# Substitutions in a minibinder against 5-formyltetrahydrofolate cyclo-ligase

The target is 5-formyltetrahydrofolate cyclo-ligase from Kallipyga.

Target sequence: MTKRQRKIMRGKKLYLAKKETRKTVRAKAETIPPSYYKETGRAMTRLIRDWPGFRDARSVMAFMPIKGEVDILPMVDLILDSGKTLYLPRVDSAKEGIMSAVEVASLDDLVSGTWGIREPARDKPAAPHRAIDLVIVPCLAASRDGLRMGKGGGFYDRFMKGYRGQTILLCPEAFILDQVPMGYFDIAYTYVLTEEGIYKEGEKIV

Starting binder sequence: MRRYTEEDKEYLRFVKAILKRMVERFKERGDEDAYEESKEMLDFVEEVLAEANDGGEYDDSLLFFSDYVYYYRILFGD

Here is the predicted structure of the unmutated complex.
């Protein structure tokens, strides 16, 4: 059996474990020079280019990097330059953690959205999940075997509930953890991309 | 230092109601793992609400609970 059995935490214990993990990760992030995020983004872009999940995808959902995240702008440019359809998230409800995927032909068409993050305009139609061949997923921290700690808004956890296509979870090596606290409803990911390689269920394949 | 507002307490009461329904629905469905998850979350929100009613210091648990409101809507409808 290749499926990894997860230890499931519940209730207050889950909350406290996630809270402590986020505190530890955010403290470490304060020690990370900004250049690391740019270098990591370039390295991840080089690695993903030839990965079949990306190479064969006709459409890719990425995200717009913010301060303190991997700078994946080179990867967004690669998507557009490769002739693939680019989707970016648009926040539909910040309170409820709801977002849509919206097709973007040019980054010049983005507007300032929730928390100042550039996003597609509200008058653009949302794409159905079936239109997206690959979702590139951000995180605060992750394990190499695909356990994800998000930033706490729940946007990707909610978005991914109806998604059945390919995914890859992006995590810099600085934020790879041995263990990530997981609840019953949390999603595990098959593929993880770091600046050192691509991992499938914890095993390096690139 | 932030304290729970009346709006925060109203939201916690709403989450509590949702979690009660989740416990009932997962019990009817026979999903033991989801039932146990919902039950432990219900216990937790009751604890947080009690702390909020006692003038306790705000904790960022409201965002954590919002996931369960969403899960209820997805699984059991509007």
């Amino acid at each position: 059996m290749t499926k990894r059995q997860r230890k499931i935490m519940r209730g207050k214990k889950l909350y406290l474990a996630k809270k402590e993990t986020r505190k530890t990760v955010r403290a470490k992030a304060e020690t990370i020079p900004p250049s690391y995020y740019k270098e990591t983004g370039r390295a991840m872009t080089r690695l993903i280019r030839d990965w079949p999940g990306f190479r064969d995808a006709r459409s890719v959902m990425a995200f717009m990097p913010i301060k303190g995240e991997v700078d994946i702008l080179p990867m967004v440019d690669l998507i557009l330059d490769s002739g693939k359809t680019l989707y970016l998230p648009r926040v539909d409800s910040a309170k409820e953690g709801i977002m849509s995927a919206v097709e973007v032909a040019s980054l010049d068409d983005l507007v300032s959205g929730t928390w100042g993050i550039r996003e597609p305009a509200r008058d653009k139609p949302a794409a159905p999940h079936r239109a997206i061949d690959l979702v590139i997923v951000p995180c605060l921290a992750a394990s190499r075997d695909g356990l994800r700690m998000g930033k706490g808004g729940g946007f990707y956890d909610r978005f991914m509930k109806g998604y059945r296509g390919q995914t890859i979870l992006l995590c810099p090596e600085a934020f790879i953890l041995d263990q990530v606290p997981m609840g019953y409803f949390d999603i595990a990911y098959t593929y993880v991309l770091t600046e050192e390689g691509i991992y499938k269920e914890g095993e390096k394949i690139v | 230092m932030r304290r729970y507002t009346e709006e925060d307490k109203e939201y916690l009461r709403f989450v509590k109601a949702i979690l009660k329904r989740m416990v009932e629905r997962f019990k009817e469905r026979g999903d033991e793992d989801a039932y146990e998850e919902s039950k432990e979350m219900l216990d937790f929100v009751e604890e947080v609400l009690a702390e909020a009613n006692d003038g306790g210091e705000y904790d960022d648990s409201l965002l954590f609970f919002s996931d369960y409101v969403y899960y209820y809507r997805i699984l059991f409808g509007d």

All structures and outcomes described here are computational predictions, not experimental measurements.

## Ala34→Leu

With the starting design as the template, Ala34→Leu in the binder's second helix leaves predicted affinity about the same. Alanine rests against the target's Tyr184, and the longer leucine also reaches Phe185. The binder's Leu75 and Glu37 gain contacts, but its Met22 and Phe26 leave Phe185, and Asp31 loses a hydrogen bond. The gains and losses may simply cancel, and alanine stays.

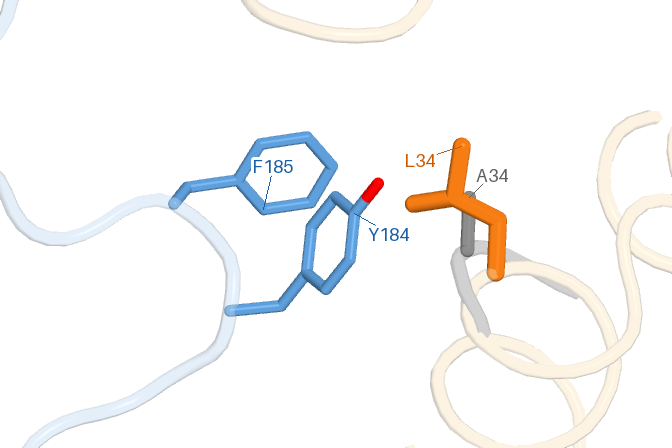
Ala34→Leu beside the target's Tyr184 and Phe185, with the old side chain in gray, the new one in orange and target residues in blue. The close-ups each come from a single predicted structure, whose polar contacts are dashed; the text counts only contacts that most of the models share.

## Asp31→Leu

Asp31→Leu, in the loop before the binder's second helix, ranks about level with the template. Aspartate forms a hydrogen bond with the target's Tyr184, whereas leucine finds no lasting contact. A like-charge approach between binder Asp67 and target Asp157 also disappears. The loop's hydrogen bond seems dispensable, but the substitution offers no advantage and is not kept.

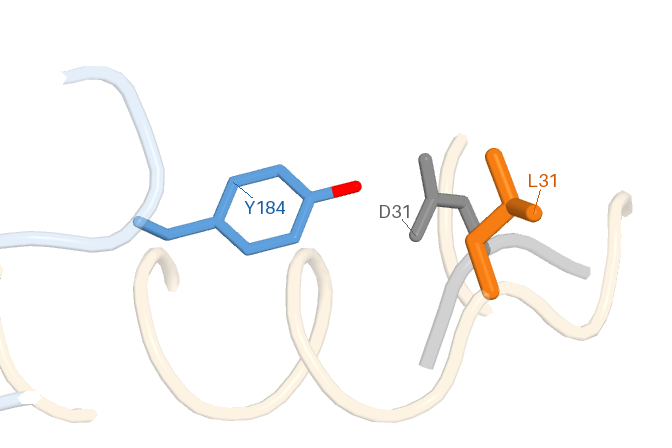
Asp31→Leu near the target's Tyr184.

## Asp67→Leu

In the binder's third helix, Asp67→Leu is predicted to improve binding. Aspartate forms a salt bridge with the target's Arg158 but also lies near the negative Asp157. Leucine packs against Gly154 and Arg158 instead. An uncharged side chain of moderate size plausibly suits this mixed patch, avoiding repulsion while covering nonpolar surface.

The gain comes even though binder Asp59 loses its salt bridge to target Lys19 and binder Ser66 loses a backbone hydrogen bond to Arg158. This candidate becomes the template.

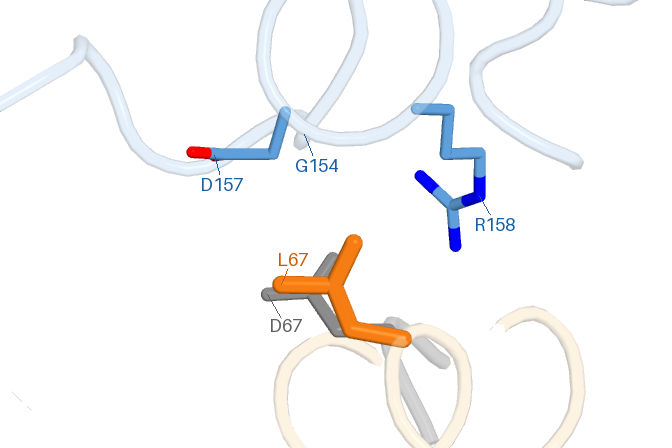
Asp67→Leu among the target's Gly154, Asp157 and Arg158.

## Tyr68→Val

The candidate carrying Tyr68→Val, also in the third helix, is less likely to bind, by the model. Tyrosine packs against the target's Phe185, while the short valine makes no stable contact with the target. The binder's Glu37 also leaves Phe185. Its Leu75 now meets that ring and Leu67 touches target Asp157, but neither appears to make up for the missing aromatic side chain. Tyrosine is retained.

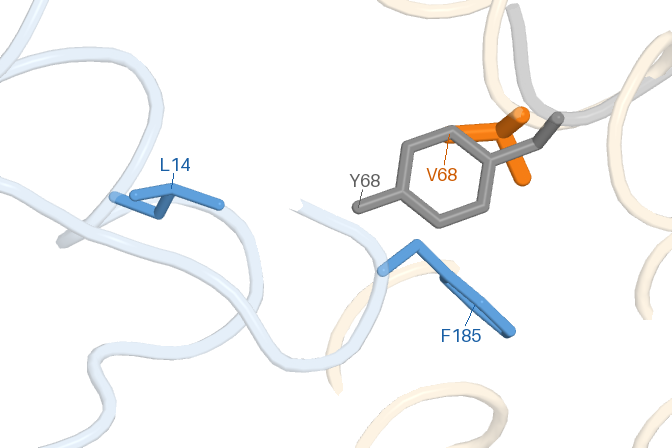
Tyr68→Val with the target's Leu14 and Phe185.

## Asp59→Ile

Asp59→Ile, in the loop leading into the binder's third helix, has no clear effect on predicted binding. In the current template, aspartate only grazes the target's Tyr15 and Lys19. Isoleucine packs against Tyr15, but binder Ser61 loses its backbone hydrogen bond to the same residue. This looks like an even exchange of a polar contact for a nonpolar one, and the template is unchanged.

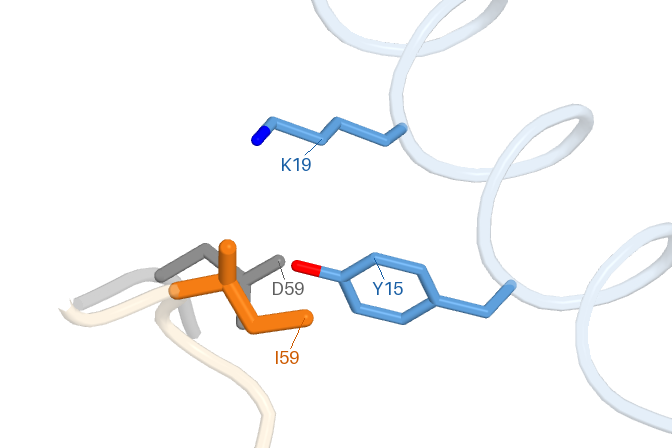
Asp59→Ile beside the target's Tyr15 and Lys19.

## Leu67→Phe

Predicted affinity decreases with Leu67→Phe in the third helix. Where leucine lies against the target's Gly154 and Arg158, phenylalanine lies against Asp157 and Arg158. Binder Asp59 regains its salt bridge to target Lys19, yet the candidate still falls behind. Added hydrophobic bulk is apparently not enough here, and the rigid ring may fit the surface less well than leucine, which stays.

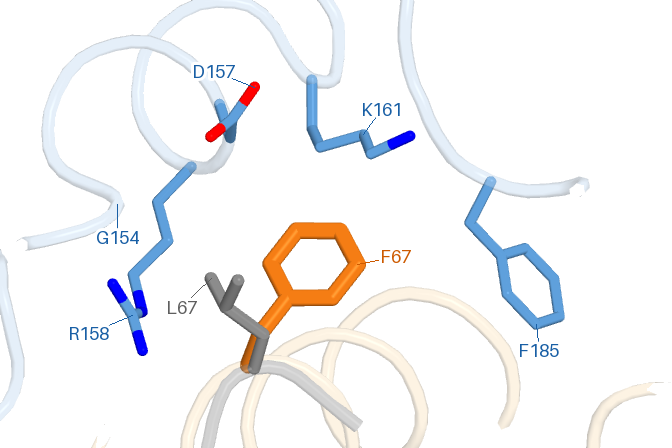
Leu67→Phe with the target's Gly154, Asp157, Arg158, Lys161 and Phe185.

## Glu36→Arg

Reversing a charge in the binder's second helix with Glu36→Arg makes little difference to the ranking. Both side chains pack against the target's Arg10. Placing one arginine by another might be expected to cost something, but the glutamate forms no salt bridge here, and a long side chain can turn its charge toward solvent. The substitution is not carried forward.

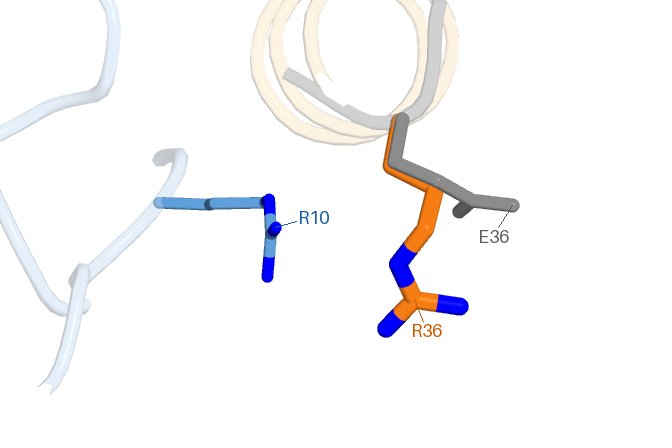
Glu36→Arg next to the target's Arg10.

## Tyr68→Leu

Tyr68→Leu is predicted to impair binding. Unlike valine, leucine keeps this third-helix position in contact with the target's Phe185, and binder Leu67 and Leu75 add contacts with Asp157 and Phe185, respectively. Reaching Phe185 therefore does not seem sufficient. The two aliphatic replacements suggest that tyrosine's broad, flat ring fits in a way they cannot, and the template keeps it.

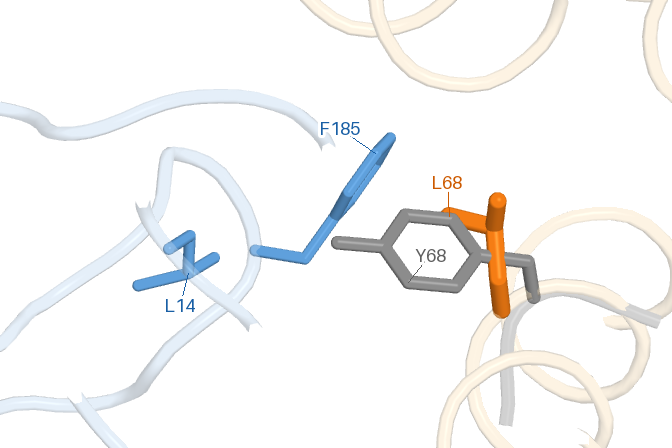
Tyr68→Leu with the target's Leu14 and Phe185.

## Met41→Tyr

With Met41→Tyr in the second helix, the candidate is predicted to bind much more weakly. Both residues pack against the target's Gly11. Binder Glu37 loses its contact with target Phe185, while Leu67 and Leu75 gain the same contacts as in the previous candidate.

These shifts alone do not explain so large a drop. Glycine lets a partner come close to the target's backbone, and a flexible methionine may fit that narrow space where a tyrosine ring crowds it. Methionine remains.

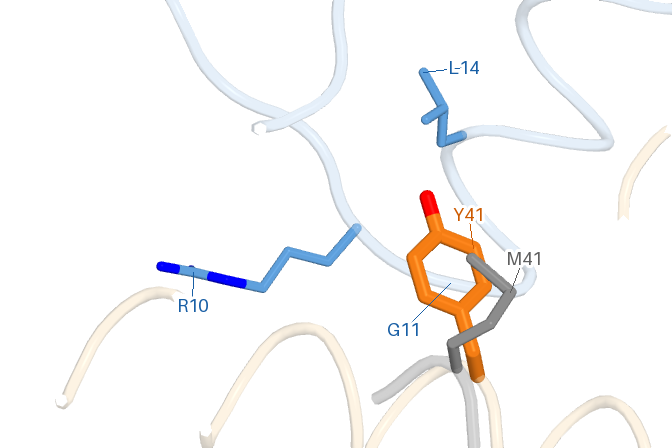
Met41→Tyr facing the target's Arg10, Gly11 and Leu14.

## Ser66→Tyr

Ser66→Tyr, in the binder's third helix, ranks far worse than the template. Serine's side chain forms a hydrogen bond with the target's Arg158. Tyrosine has only a backbone hydrogen bond to that residue and extends to pack against target Lys95 and Glu96, while binder Leu75 picks up Phe185. The added packing seems a poor substitute for a small hydroxyl placed close to the arginine, and the candidate is set aside.

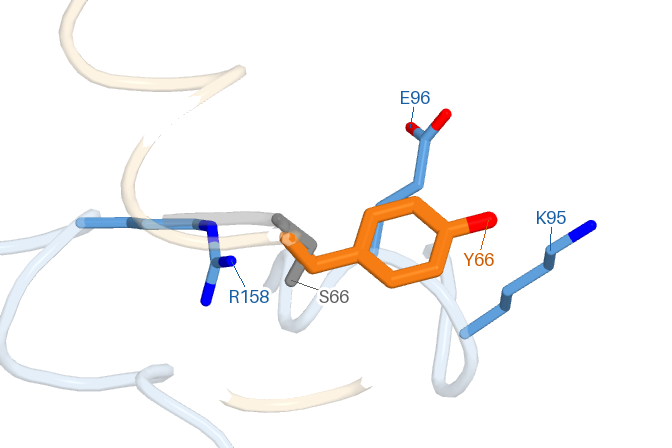
Ser66→Tyr among the target's Lys95, Glu96 and Arg158.

## Glu36→Asp

Shortening a second-helix side chain with Glu36→Asp leaves the predicted binding essentially unchanged. Aspartate packs against the target's Arg10 just as glutamate does, and no other contact shifts. Together with the arginine variant, this suggests that neither length nor charge matters much at this position. Glutamate stays.

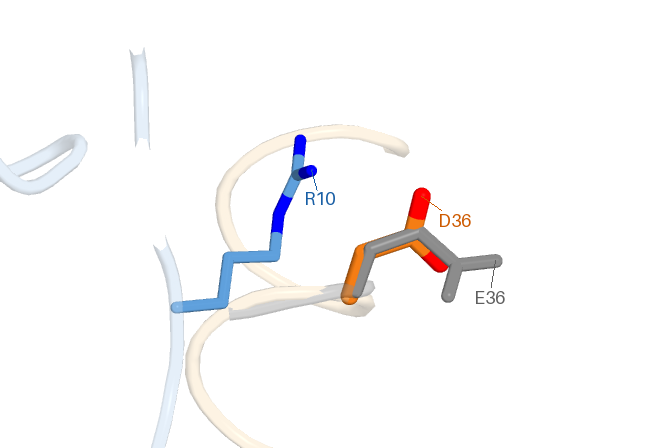
Glu36→Asp next to the target's Arg10.

## Phe44→Ile

The substitution Phe44→Ile in the second helix makes the candidate far less likely to bind, by the model. Phenylalanine spans the target's Gly11, Lys12 and Tyr15. With isoleucine, the binder cannot be placed on the target with confidence, so no new contacts can be described. A smaller, branched side chain probably cannot cover the same surface, which points to Phe44 as an anchor. It is retained.

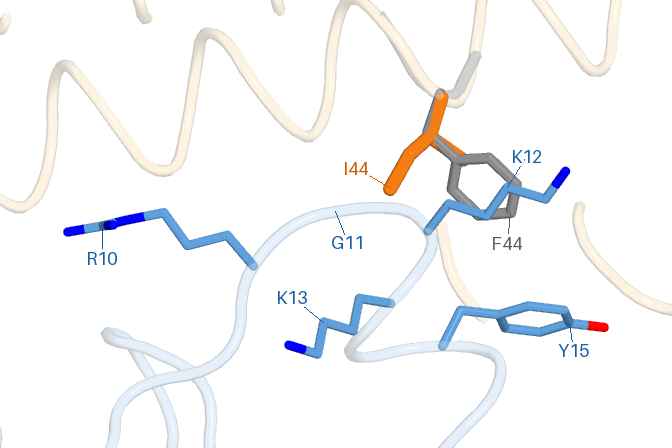
Phe44→Ile, superimposed on the template's pose, with the target's Arg10, Gly11, Lys12, Lys13 and Tyr15.

## Tyr68→Arg

Predicted affinity decreases sharply with Tyr68→Arg in the third helix. Arginine gives up the packing against the target's Phe185. It forms a salt bridge with target Asp186 but also approaches the positive Lys18, and binder Ser61 loses its backbone hydrogen bond to Tyr15. As with valine and leucine, losing the aromatic ring is a likely cause, and charge repulsion may add to the cost. Tyrosine again stays.

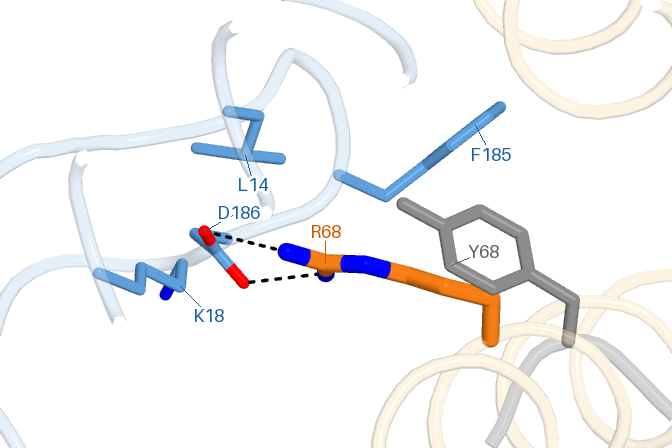
Tyr68→Arg with the target's Leu14, Lys18, Phe185 and Asp186.

## Glu36→Pro

The Glu36→Pro candidate ranks about the same as the template. Proline still packs against the target's Arg10. Nearby, binder Asp31 loses its hydrogen bond to Tyr184 and Asp33 loses its salt bridge to Arg10, while Leu67 and Leu75 gain contacts. Proline often disrupts helices, but this site lies early in the second helix, where it may be easier to accommodate. The substitution is not adopted.

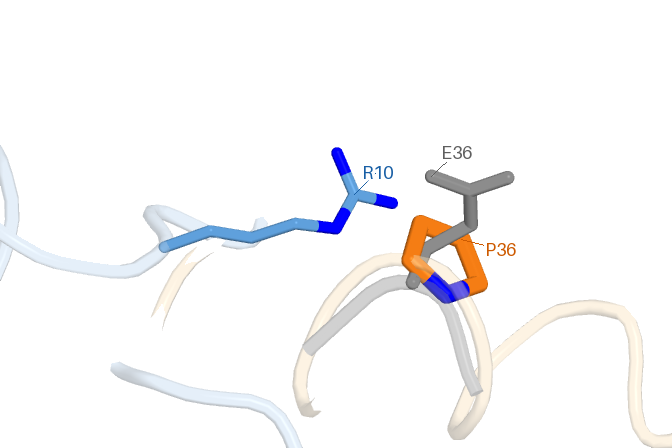
Glu36→Pro next to the target's Arg10.

## Glu40→His

One turn farther along the second helix, Glu40→His yields a candidate predicted to bind more tightly. Glutamate packs against the target's Arg10 without forming a salt bridge, and histidine keeps that contact. Its flat ring may lie better against the arginine, although the contacts do not establish this.

Elsewhere, binder Asp59 recovers its salt bridge to target Lys19, and Leu67 packs against target Asp157. Each of these also appears in a candidate that ranks worse, so neither clearly explains the gain. This candidate, carrying both Leu67 and His40, becomes the template.

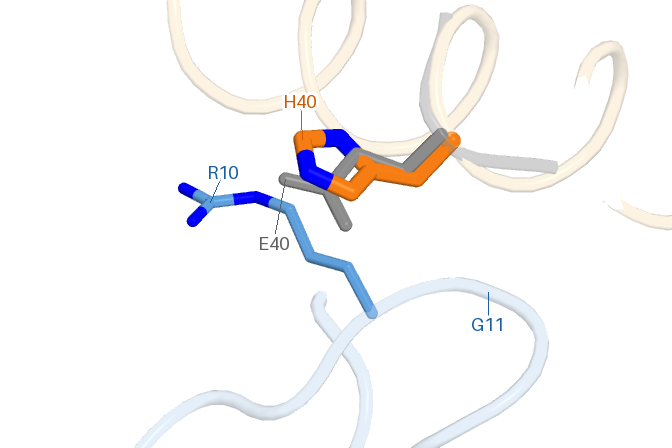
Glu40→His beside the target's Arg10 and Gly11.

## Glu37→Ile

Glu37→Ile, also in the second helix, is predicted to impair binding severely. Glutamate packs against the target's Tyr184 and Phe185, and the isoleucine variant yields no reliable arrangement of the complex. Although these neighbors are aromatic, a more hydrophobic residue does not help. Branching close to the backbone may crowd a site that suits glutamate's slender chain, or the charge itself may matter. Glutamate is kept.

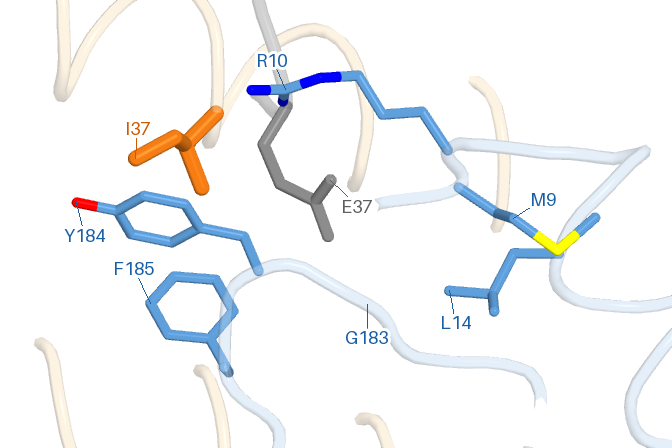
Glu37→Ile with the target's Met9, Arg10, Leu14, Gly183, Tyr184 and Phe185.

## Ser66→Arg

By the model, Ser66→Arg in the third helix is much less likely to bind than the template. Here serine forms both side-chain and backbone hydrogen bonds with the target's Arg158. Arginine loses these and packs against target Lys95, bringing positive charges together. Since uncharged tyrosine also fares badly, repulsion is probably only part of the reason. Both replacements are large and give up serine's side-chain hydrogen bond. Serine remains.

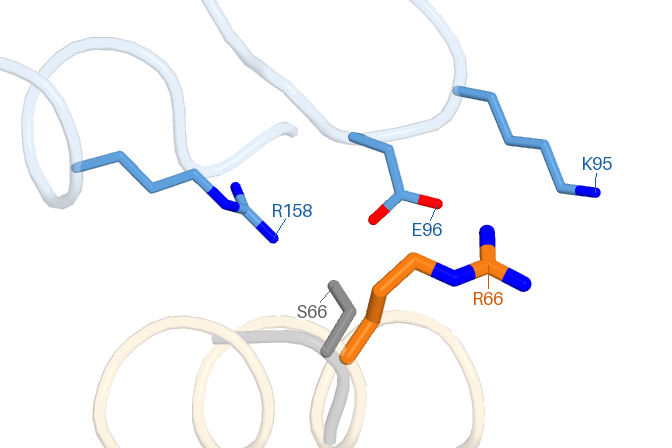
Ser66→Arg among the target's Lys95, Glu96 and Arg158.

## Asp33→Glu

Near the start of the binder's second helix, Asp33→Glu leaves predicted affinity about where it was. Either acid forms a salt bridge with the target's Arg10 and packs against Tyr184. The site seems to absorb the extra methylene group without benefit or penalty, and the template keeps aspartate.

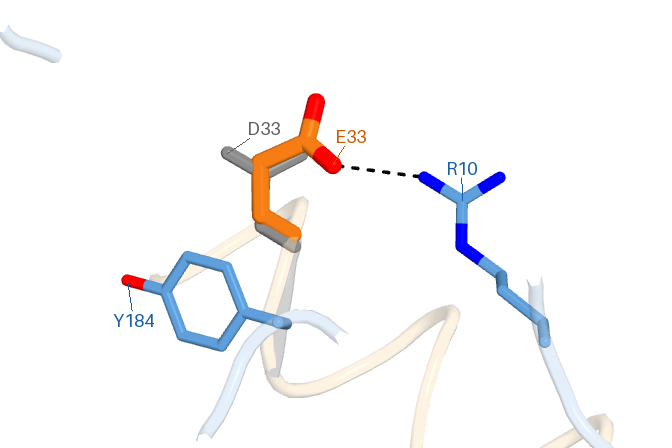
Asp33→Glu with the target's Arg10 and Tyr184.

## The resulting design

The best design carries Asp67→Leu and Glu40→His. It ranks far better than the starting design, and its interface is predicted with confidence.

Final binder sequence: MRRYTEEDKEYLRFVKAILKRMVERFKERGDEDAYEESKHMLDFVEEVLAEANDGGEYDDSLLFFSLYVYYYRILFGD

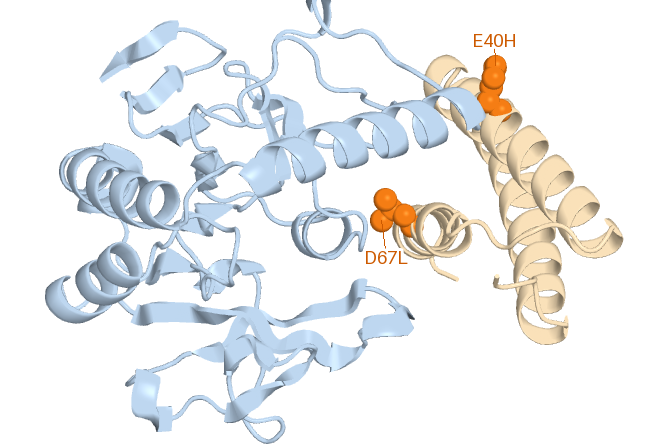
The whole final complex, with the target in pale blue, the binder in pale orange and the side chains that differ from the start as orange spheres.

## What the predictions favor against this target

The predictions favor aromatic binder residues at two sites: Phe44 across the target's Gly11, Lys12 and Tyr15, and Tyr68 against its Phe185. They also favor the unbranched, flexible Met41 over target Gly11 and Glu37 along target Tyr184 and Phe185, although each is compared with only one alternative.

At the target's Arg158, the preferred partners are a small hydrogen-bonding serine at binder position 66 and a medium-sized, uncharged leucine at 67. Against target Arg10, histidine is favored over glutamate at binder position 40. The binder's Phe64, Tyr70 and Tyr71 also pack into the modelled interface, and its Glu47 pairs with target Lys12, but their importance is untested.

Binder positions 31, 33, 34, 36 and 59 tolerate the substitutions tried, with no predicted gain. The changes to avoid are loss of the ring at 44 or 68, large side chains at 66, aromatic bulk at 41 or 67, isoleucine at 37, and positive charges placed beside the target's Lys18 or Lys95.